Target, PhnB protein from Actinomycetota: MSIDTTTHVNLRGDARAALEFYRSVFGGDLVAVTYADAHAAQRPEEADQIMWGQVTSPDGFRIMAYDVPSSRPWSRGDSPYFVSVRGADADEVSGYWKRLSADDRSTVVVDLAPSGWAPLYGMVTDPFGVTWVLDVAVTR

Starting nanobody, numbered sequentially along the chain: DVQLQESGGGLVQAGGSLRLSCAASGSIDSMFLIGWWRQAPGKEREFVARIIRSSDIKLADSVKGRFTISIDSAENTLALQMNRLKPEDTAVYYCFAVYNGKYWGQGTQVTVSS

Modelled complex:
């Protein structure tokens, strides 16, 4: 047996929009389970919020998200991590970059460009507060 | 791509029992959620019971104490044991699962006569 890891984005009401955004960037399948779907809503106004959701692409991308219920404290906070998307194909990586950075609410931290050790490298913070590093793997 | 097939429905007298089964094409233990919803004629589909991540069980208030939900991992089936059935339990019962998508079975009819 092997283990598998994935980023799980914790939001407060924005998880559906985040999952739809990530599907628009990376493609693939989206599943979203509301608190109503699971019969687990604590308040009627939270019934349509996401208890668990996931985007998976055929290219190996996977992300999860959920909405923290109002009964628990939540803050977007500052994260000590980035999510890295590393590919071998510059056109593919550039495509993800363009879709991640096209939203007016995204903040480009480092423009996608050639660097001294990688054919392409860039950093962008998306509308939901997740910071992405995209690069192309160095070939030997 | 998960296929769900319910069985065990039928006609039963009030106070009687039925056991529903749902067979799945994928491993039930791998599913985020699996459970039972029901729909009576002219009504919206309503929650009956579900299990999240094979361990977190919830039943609707109207069936607590009468219905039991369980997974048989060896047979890869979901079960609903229905005891002390009432005419208001009459409905089509649907198996529902969440894995890489949301999947519904075709349903099995339960009819409880007075």
């Amino acid at each position: 047996m092997s283990i598998d890891t994935t980023t799980h984005v914790n939001l407060r009401g924005d998880a559906r929009a985040a999952l739809e955004f990530y599907r628009s960037v990376f493609g693939g399948d989206l599943v979203a389970v509301t608190y109503a779907d699971a019969h687990a809503a604590q308040r009627p106004e939270e019934a349509d919020q996401i208890m668990w959701g996931q985007v998976t692409s055929p290219d190996g991308f996977r992300i999860m998200a959920y909405d923290v219920p109002s009964s628990r404290p939540w803050s977007r906070g500052d994260s000590p991590y980035f999510v890295s998307v590393r590919g071998a194909d510059a056109d593919e990586v550039s495509g993800y970059w363009k879709r991640l950075s096209a939203d007016d609410r995204s903040t480009v931290v480092v423009d996608l460009a050639p660097s001294g050790w990688a054919p392409l490298y860039g950093m962008v913070t998306d509308p939901f507060g997740v910071t992405w590093v995209l690069d192309v793997a160095v070939t030997r | 791509d998960v296929q769900l097939q319910e069985s065990g429905g039928g006609l039963v007298q009030a106070g009687g029992s039925l056991r529903l089964s749902c067979a799945a094409s994928g491993s039930i233990d791998s599913m985020f959620l699996i459970g039972w919803w029901r729909q009576a004629p002219g009504k919206e589909r309503e929650f009956v019971a579900r299990i999240i991540r094979s361990s977190d069980i919830k039943l609707a208030d109207s069936v607590k104490g009468r219905f039991t939900i369980s997974i048989d991992s060896a047979e890869n089936t979901l079960a609903l044991q229905m005891n002390r059935l009432k005419p208001e339990d009459t409905a089509v019962y649907y198996c529902f699962a969440v894995y890489n998508g949301k999947y519904w079975g075709q349903g099995t009819q339960v009819t409880v006569s007075s």

All structures and outcomes described here were computed, and none was measured in an experiment.

## Variant 1: F96V+K102P

In the binder's CDR3, F96 grazed target D37, while K102 formed a salt bridge with D37, hydrogen-bonded to the target's A32 backbone and rested against its V33. The predicted affinity conferred by F96V+K102P trailed that of the starting design, which remained the reference. V96 made no lasting contact, and P102 only brushed target V31. Losing the lysine's interactions probably mattered, although both positions changed together.

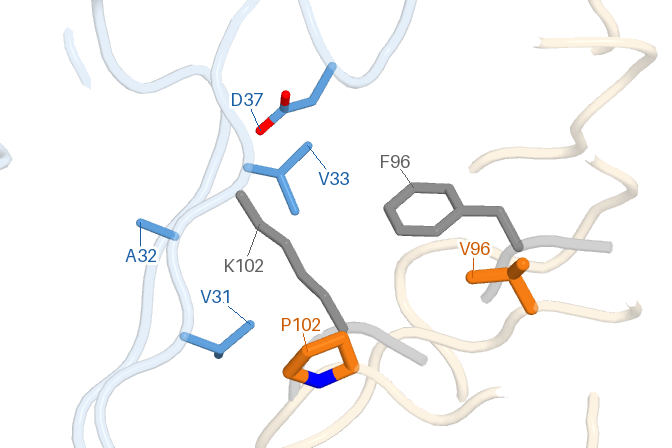
F96V+K102P, with old side chains in gray, new ones in orange and target V31, A32, V33 and D37 in blue. Here and below, any dashes link polar atoms that lie close in one sampled model; the description keeps to bonds found in a majority of the models.

## Variant 2: K102N

K102N alone replaced the lysine that engaged target A32, V33 and D37. The predicted effect was weaker binding. N102 merely skimmed target V31 and A32, suggesting that a short, neutral amide could not supply the lysine's reach or its attraction to the aspartate.

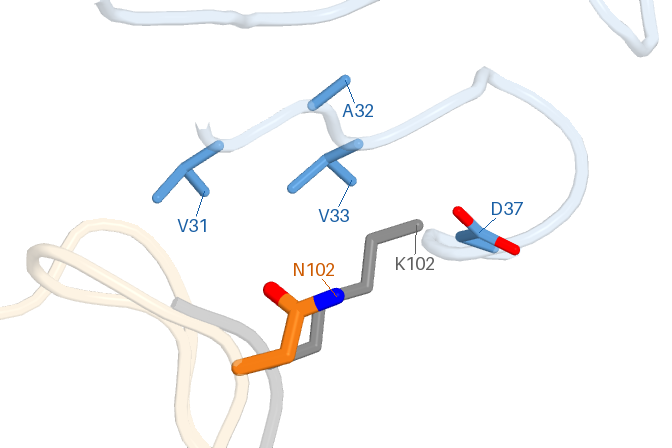
K102N beside target V31, A32, V33 and D37.

## Variant 3: V98L

V98L lengthened a CDR3 side chain that sat against target V33 and W52. With it in the binder, computed affinity fell. The variant could not be placed reliably on the target, so crowding by the larger leucine was only a possible explanation.

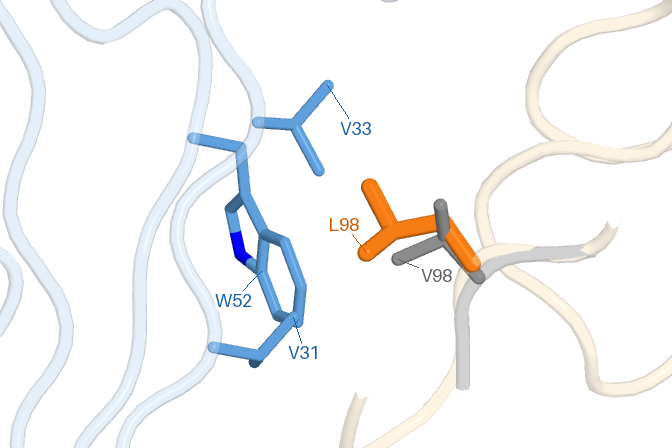
V98L laid onto the earlier design's pose, with target V31, V33 and W52.

## Variant 4: F96V+N100Q

F96V+N100Q changed two CDR3 residues that lightly touched target D37 and V31, respectively. The pair's modelled affinity fell short of the reference's. V96 lost touch with the target, while Q100 brushed its V31, Q54 and T56. Both variants containing F96V had fared worse, but neither isolated it.

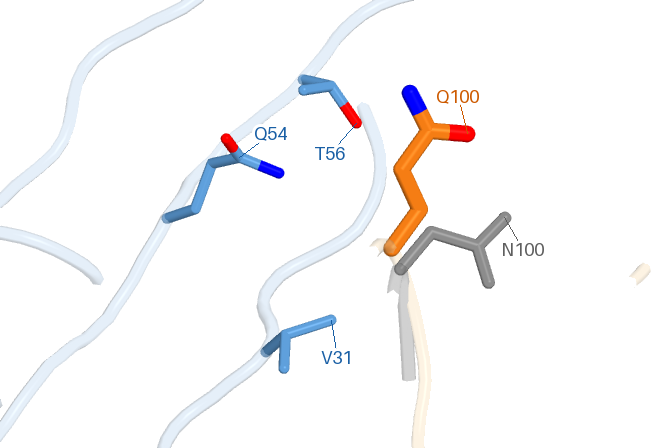
N100Q near target V31, Q54 and T56.

## Variant 5: V98A+Y99S

V98A+Y99S shrank two CDR3 residues: V98, which leaned on target V33 and W52, and Y99, which grazed target V31 and W52. Binding was predicted to get stronger, and this variant became the reference. A98 only skimmed V33 and S99 kept the tyrosine's light contacts, so contacts did not explain the gain. A less bulky loop may have settled more easily, though neither substitution could be credited separately.

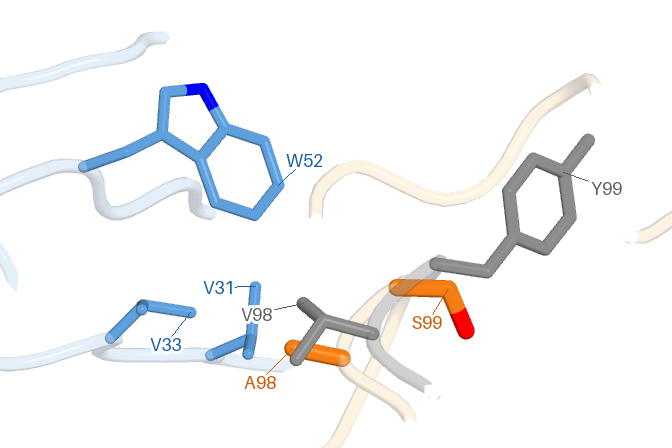
V98A+Y99S with target V31, V33 and W52.

## Variant 6: R50F+G101M

R50 in CDR2 hydrogen-bonded to the backbone of target A38, and G101 in CDR3 lightly touched target V31. When R50F+G101M went into the binder, predicted affinity fell steeply. No dependable binding arrangement emerged. Phenylalanine's side chain cannot donate a hydrogen bond, and methionine allows less backbone freedom than glycine, so either could have contributed.

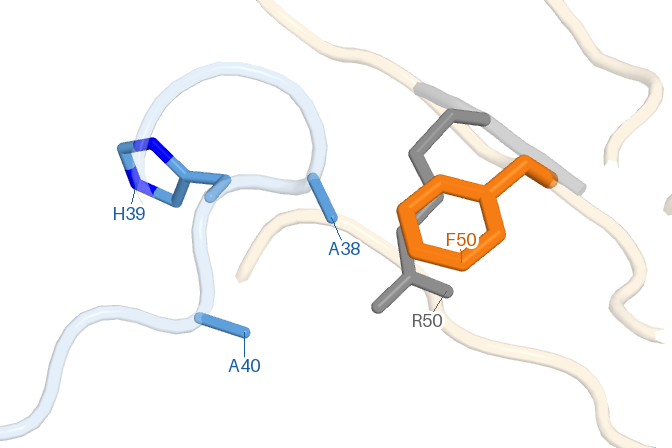
R50F near target A38, H39 and A40.

## Variant 7: F32S+K58R

F32 in CDR1 lay against target V33 and W52, while K58 in CDR2 rested on target H39 and hydrogen-bonded to its backbone. The computed affinity of F32S+K58R trailed the reference's by a wide margin. S32 only grazed W52, and R58 kept the hydrogen bond without the packing. Removing the aromatic ring from a hydrophobic patch was a plausible cause, though it was not tested alone.

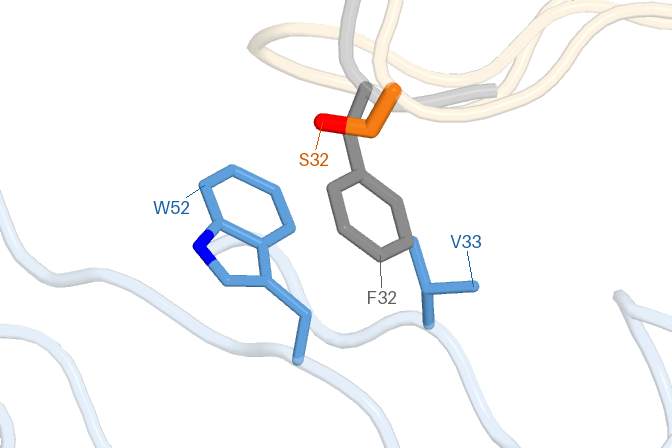
F32S beside target V33 and W52.

## Variant 8: L33R

L33R replaced the CDR1 leucine that nestled against target A38. The expected effect was much weaker binding. The complex was too uncertain to assign new contacts, but a long, charged side chain probably suited the alanine's small nonpolar surface poorly.

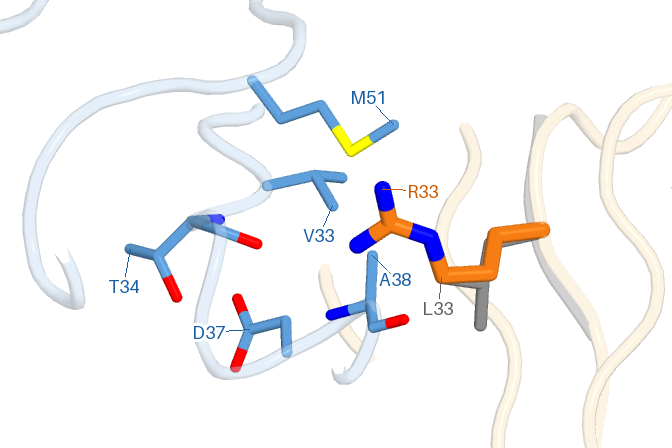
L33R laid onto the earlier design's pose, with target V33, T34, D37, A38 and M51.

## Variant 9: L33W

L33W put a large aromatic group where the same leucine met target A38. With this substitution, modelled affinity dropped sharply. The binder found no convincing placement, hinting that hydrophobicity was not enough here and that size or shape mattered too.

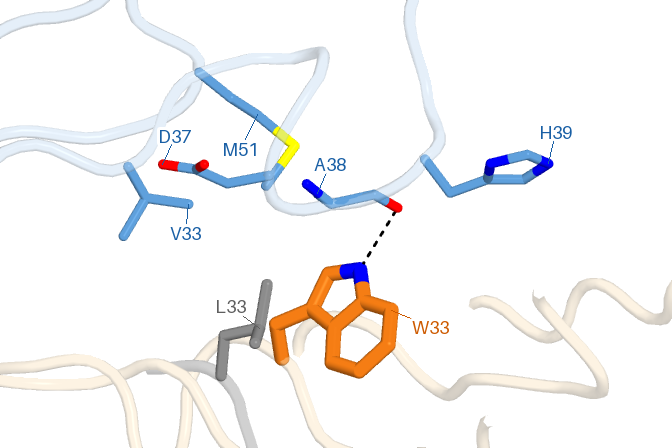
L33W among target V33, D37, A38, H39 and M51.

## Variant 10: F32P+G101P

F32P+G101P introduced prolines where binder F32 covered target V33 and W52 and binder G101 brushed target V31. Predicted affinity lagged far behind that of the reference. The binder shifted, with P32 against V31 and P101 making no lasting contact. Binder L33 now met target V33 and D37, and binder R53 met target W52, but K58 lost its packing on target H39 and K102 its hydrogen bond to target A32. The rigid prolines may have distorted the loops.

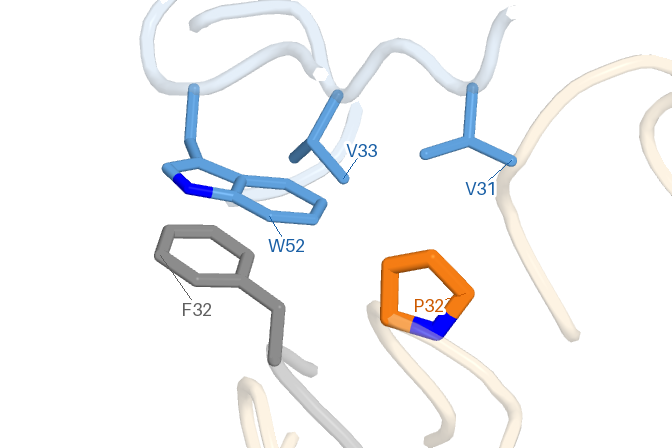
F32P with target V31, V33 and W52.

## Variant 11: R50M+A98V

R50M+A98V removed the arginine bonded to the target's A38 backbone and restored valine where alanine skimmed target V33. The computed effect was weaker binding. M50 lay against A38 and V98 against V33, while binder F32 reached target M51 and binder K58 bonded to the A38 backbone. However, binder I52 and K58 lost their packing on target M51 and H39, respectively. The gains apparently did not cover the losses.

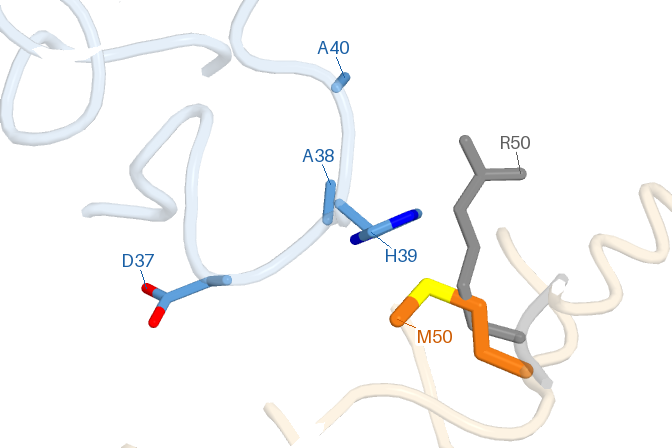
R50M near target D37, A38, H39 and A40.

## Variant 12: R50E+K58R

Binder R50 and K58 hydrogen-bonded to the target backbone at A38 and H39, respectively. With R50E+K58R in place, predicted affinity fell a long way. Both bonds vanished: E50 simply rested on A38, and R58 grazed target A38, H39 and A40. Binder F32 and I52 gained packing on target M51 and A38, respectively. Glutamate was probably a poor partner for backbone carbonyl oxygens, though K58R may have shared the cost.

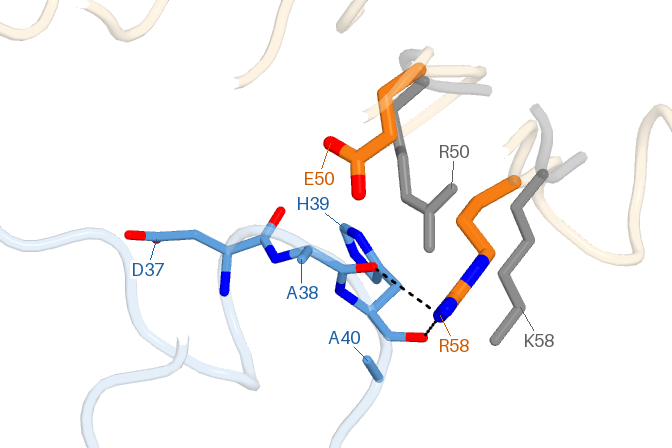
R50E+K58R with target D37, A38, H39 and A40.

## Variant 13: N100W

N100W enlarged a CDR3 residue in light contact with target L30 and V31. The expected affinity was below the reference's. W100 settled against target T56, so the contacts gave no clear reason for the loss; extra bulk at the interface's edge may have been awkward to accommodate.

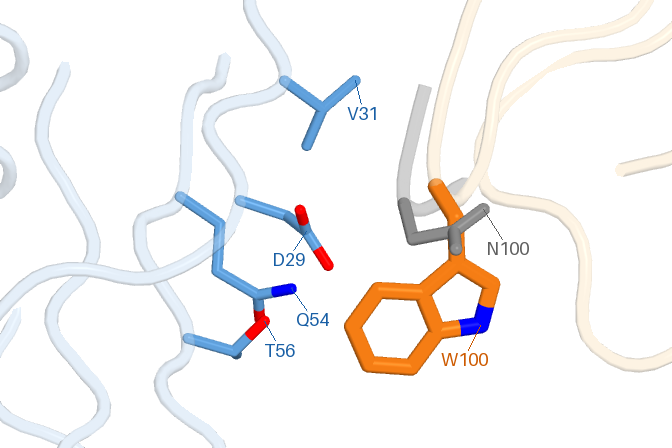
N100W near target D29, V31, Q54 and T56.

## Variant 14: K58Y+F96H

Binder K58 held target H39 through packing and a backbone hydrogen bond, and F96 in this reference lay against target D37. K58Y+F96H was predicted to make binding neither stronger nor weaker, and the reference stayed. Y58 kept only the packing, H96 had no stable contact, and binder F32 gained target M51. The hydrogen bond from position 58 seemed dispensable, unless opposing effects cancelled.

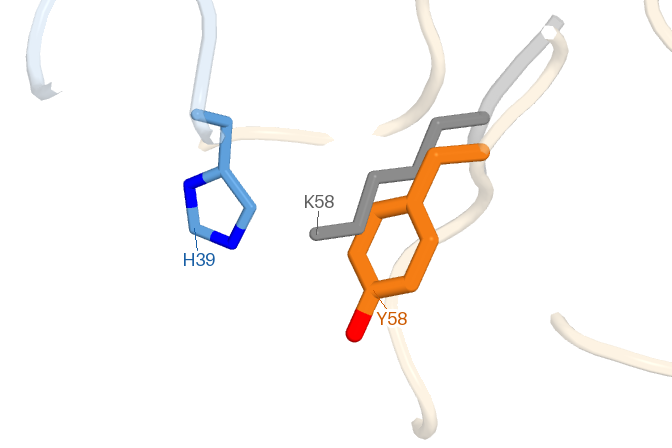
K58Y beside target H39.

## Variant 15: L33Y

L33Y exchanged the leucine against target A38 for tyrosine. Once it was in the binder, computed affinity plunged. As with arginine and tryptophan, no trustworthy complex resulted, consistent with limited room at this position.

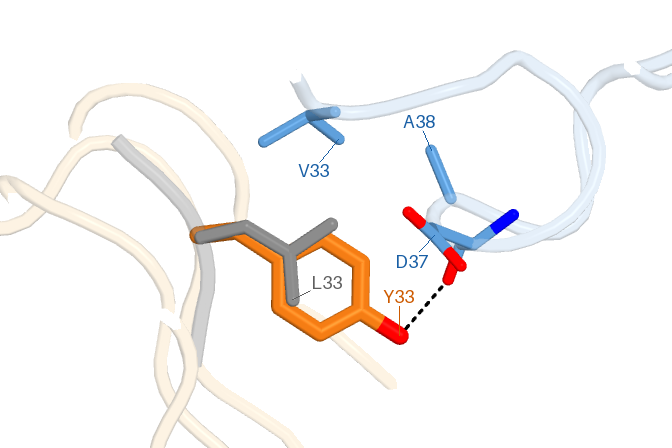
L33Y with target V33, D37 and A38.

## Variant 16: F32W+L33N

In CDR1, F32 contacted target V33 and W52, and L33 contacted target A38. The modelled affinity conferred by F32W+L33N trailed the reference's. W32 added target M51, and N33 stayed against A38 while bonding to its backbone. Binder A98 and K102 gained packing on V33, and the hydrogen bond to the target's H39 backbone passed from binder K58 to R50. These richer contacts did not explain the decline, although burying a polar amide may have carried a cost.

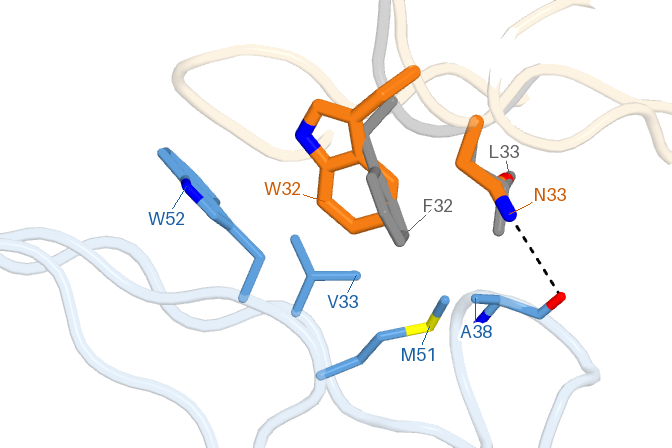
F32W+L33N with target V33, A38, M51 and W52, the old binder laid onto the new pose.

## Variant 17: F96R

F96R placed a positive charge where the CDR3 phenylalanine rested on target D37. The predicted effect was stronger binding, and this variant became the reference. R96 kept the packing and added a salt bridge to D37 and a hydrogen bond to its backbone. Binder F32 and K102 also gained packing on target M51 and V33, respectively. Arginine probably complemented the aspartate as phenylalanine, valine and the largely neutral histidine could not.

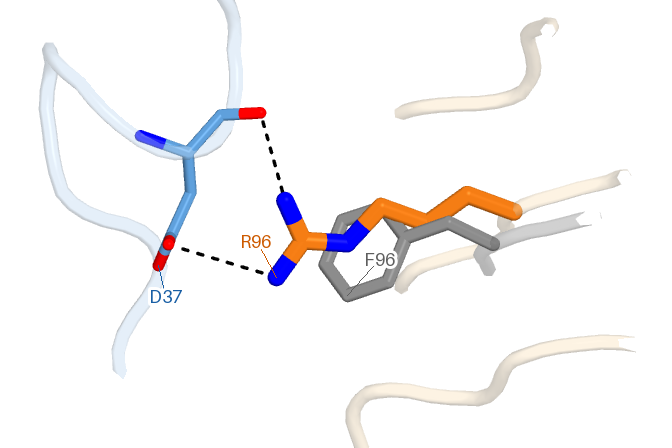
F96R beside target D37.

## Variant 18: R96F+S99Y

R96F+S99Y restored two starting residues, replacing the arginine paired with target D37 and the serine that brushed target V31, W52 and Q54. With both back in the binder, predicted affinity fell. F96 only grazed D37, Y99 matched the serine's light contacts, and binder K102 lost its packing on target V33. Given variant 17, removing the arginine was the likelier cause.

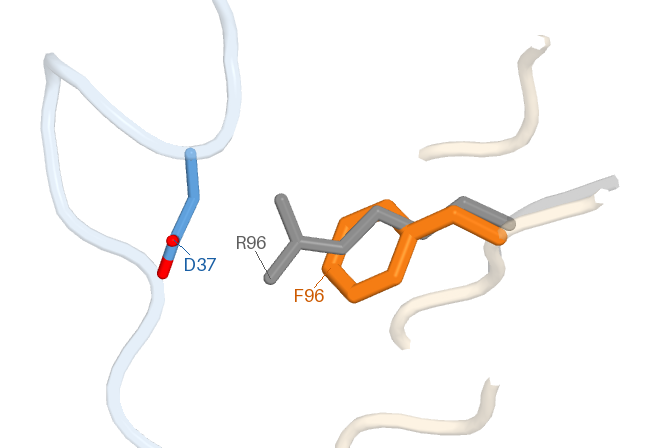
R96F beside target D37.

## Final design and what the target favored

The best design was variant 17, carrying F96R+V98A+Y99S: DVQLQESGGGLVQAGGSLRLSCAASGSIDSMFLIGWWRQAPGKEREFVARIIRSSDIKLADSVKGRFTISIDSAENTLALQMNRLKPEDTAVYYCRAASNGKYWGQGTQVTVSS

Its predicted binding was far better than the starting design's, and its interface was modelled with moderate confidence.

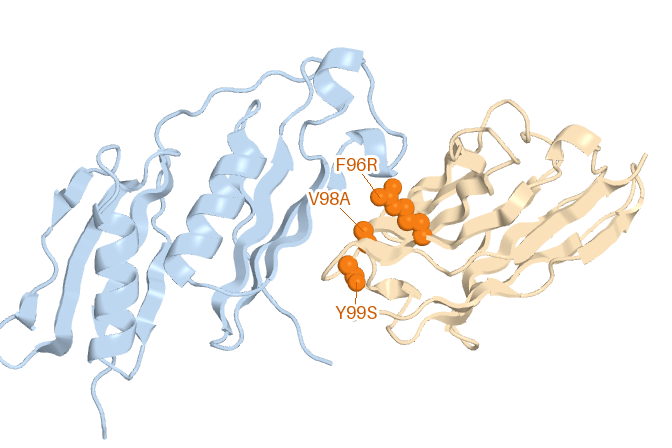
The final complex, with the target in pale blue, the binder in pale orange and the side chains changed by F96R+V98A+Y99S as orange spheres.

The predictions favored long, positively charged side chains around target D37. Binder R96 and K102 both formed salt bridges there, and K102 also held target A32 and V33. They favored an aromatic residue at binder position 32, covering the hydrophobic patch of target V33, M51 and W52. At target A38, the preferred partners were the binder's moderately sized, nonpolar L33 and its hydrogen-bond donor R50. Binder I52 on target M51, and binder F47 and K58 on target H39, completed the interface, with packing at position 58 apparently mattering more than hydrogen bonding. Support for binder positions 32, 50 and 58 came only from paired substitutions, as did the benefit of small residues at 98 and 99.

The predictions argued against bulky residues at binder position 33, enlarging 98 or 100, giving up the positive charge at 50, 96 or 102, and placing prolines in the contacting loops.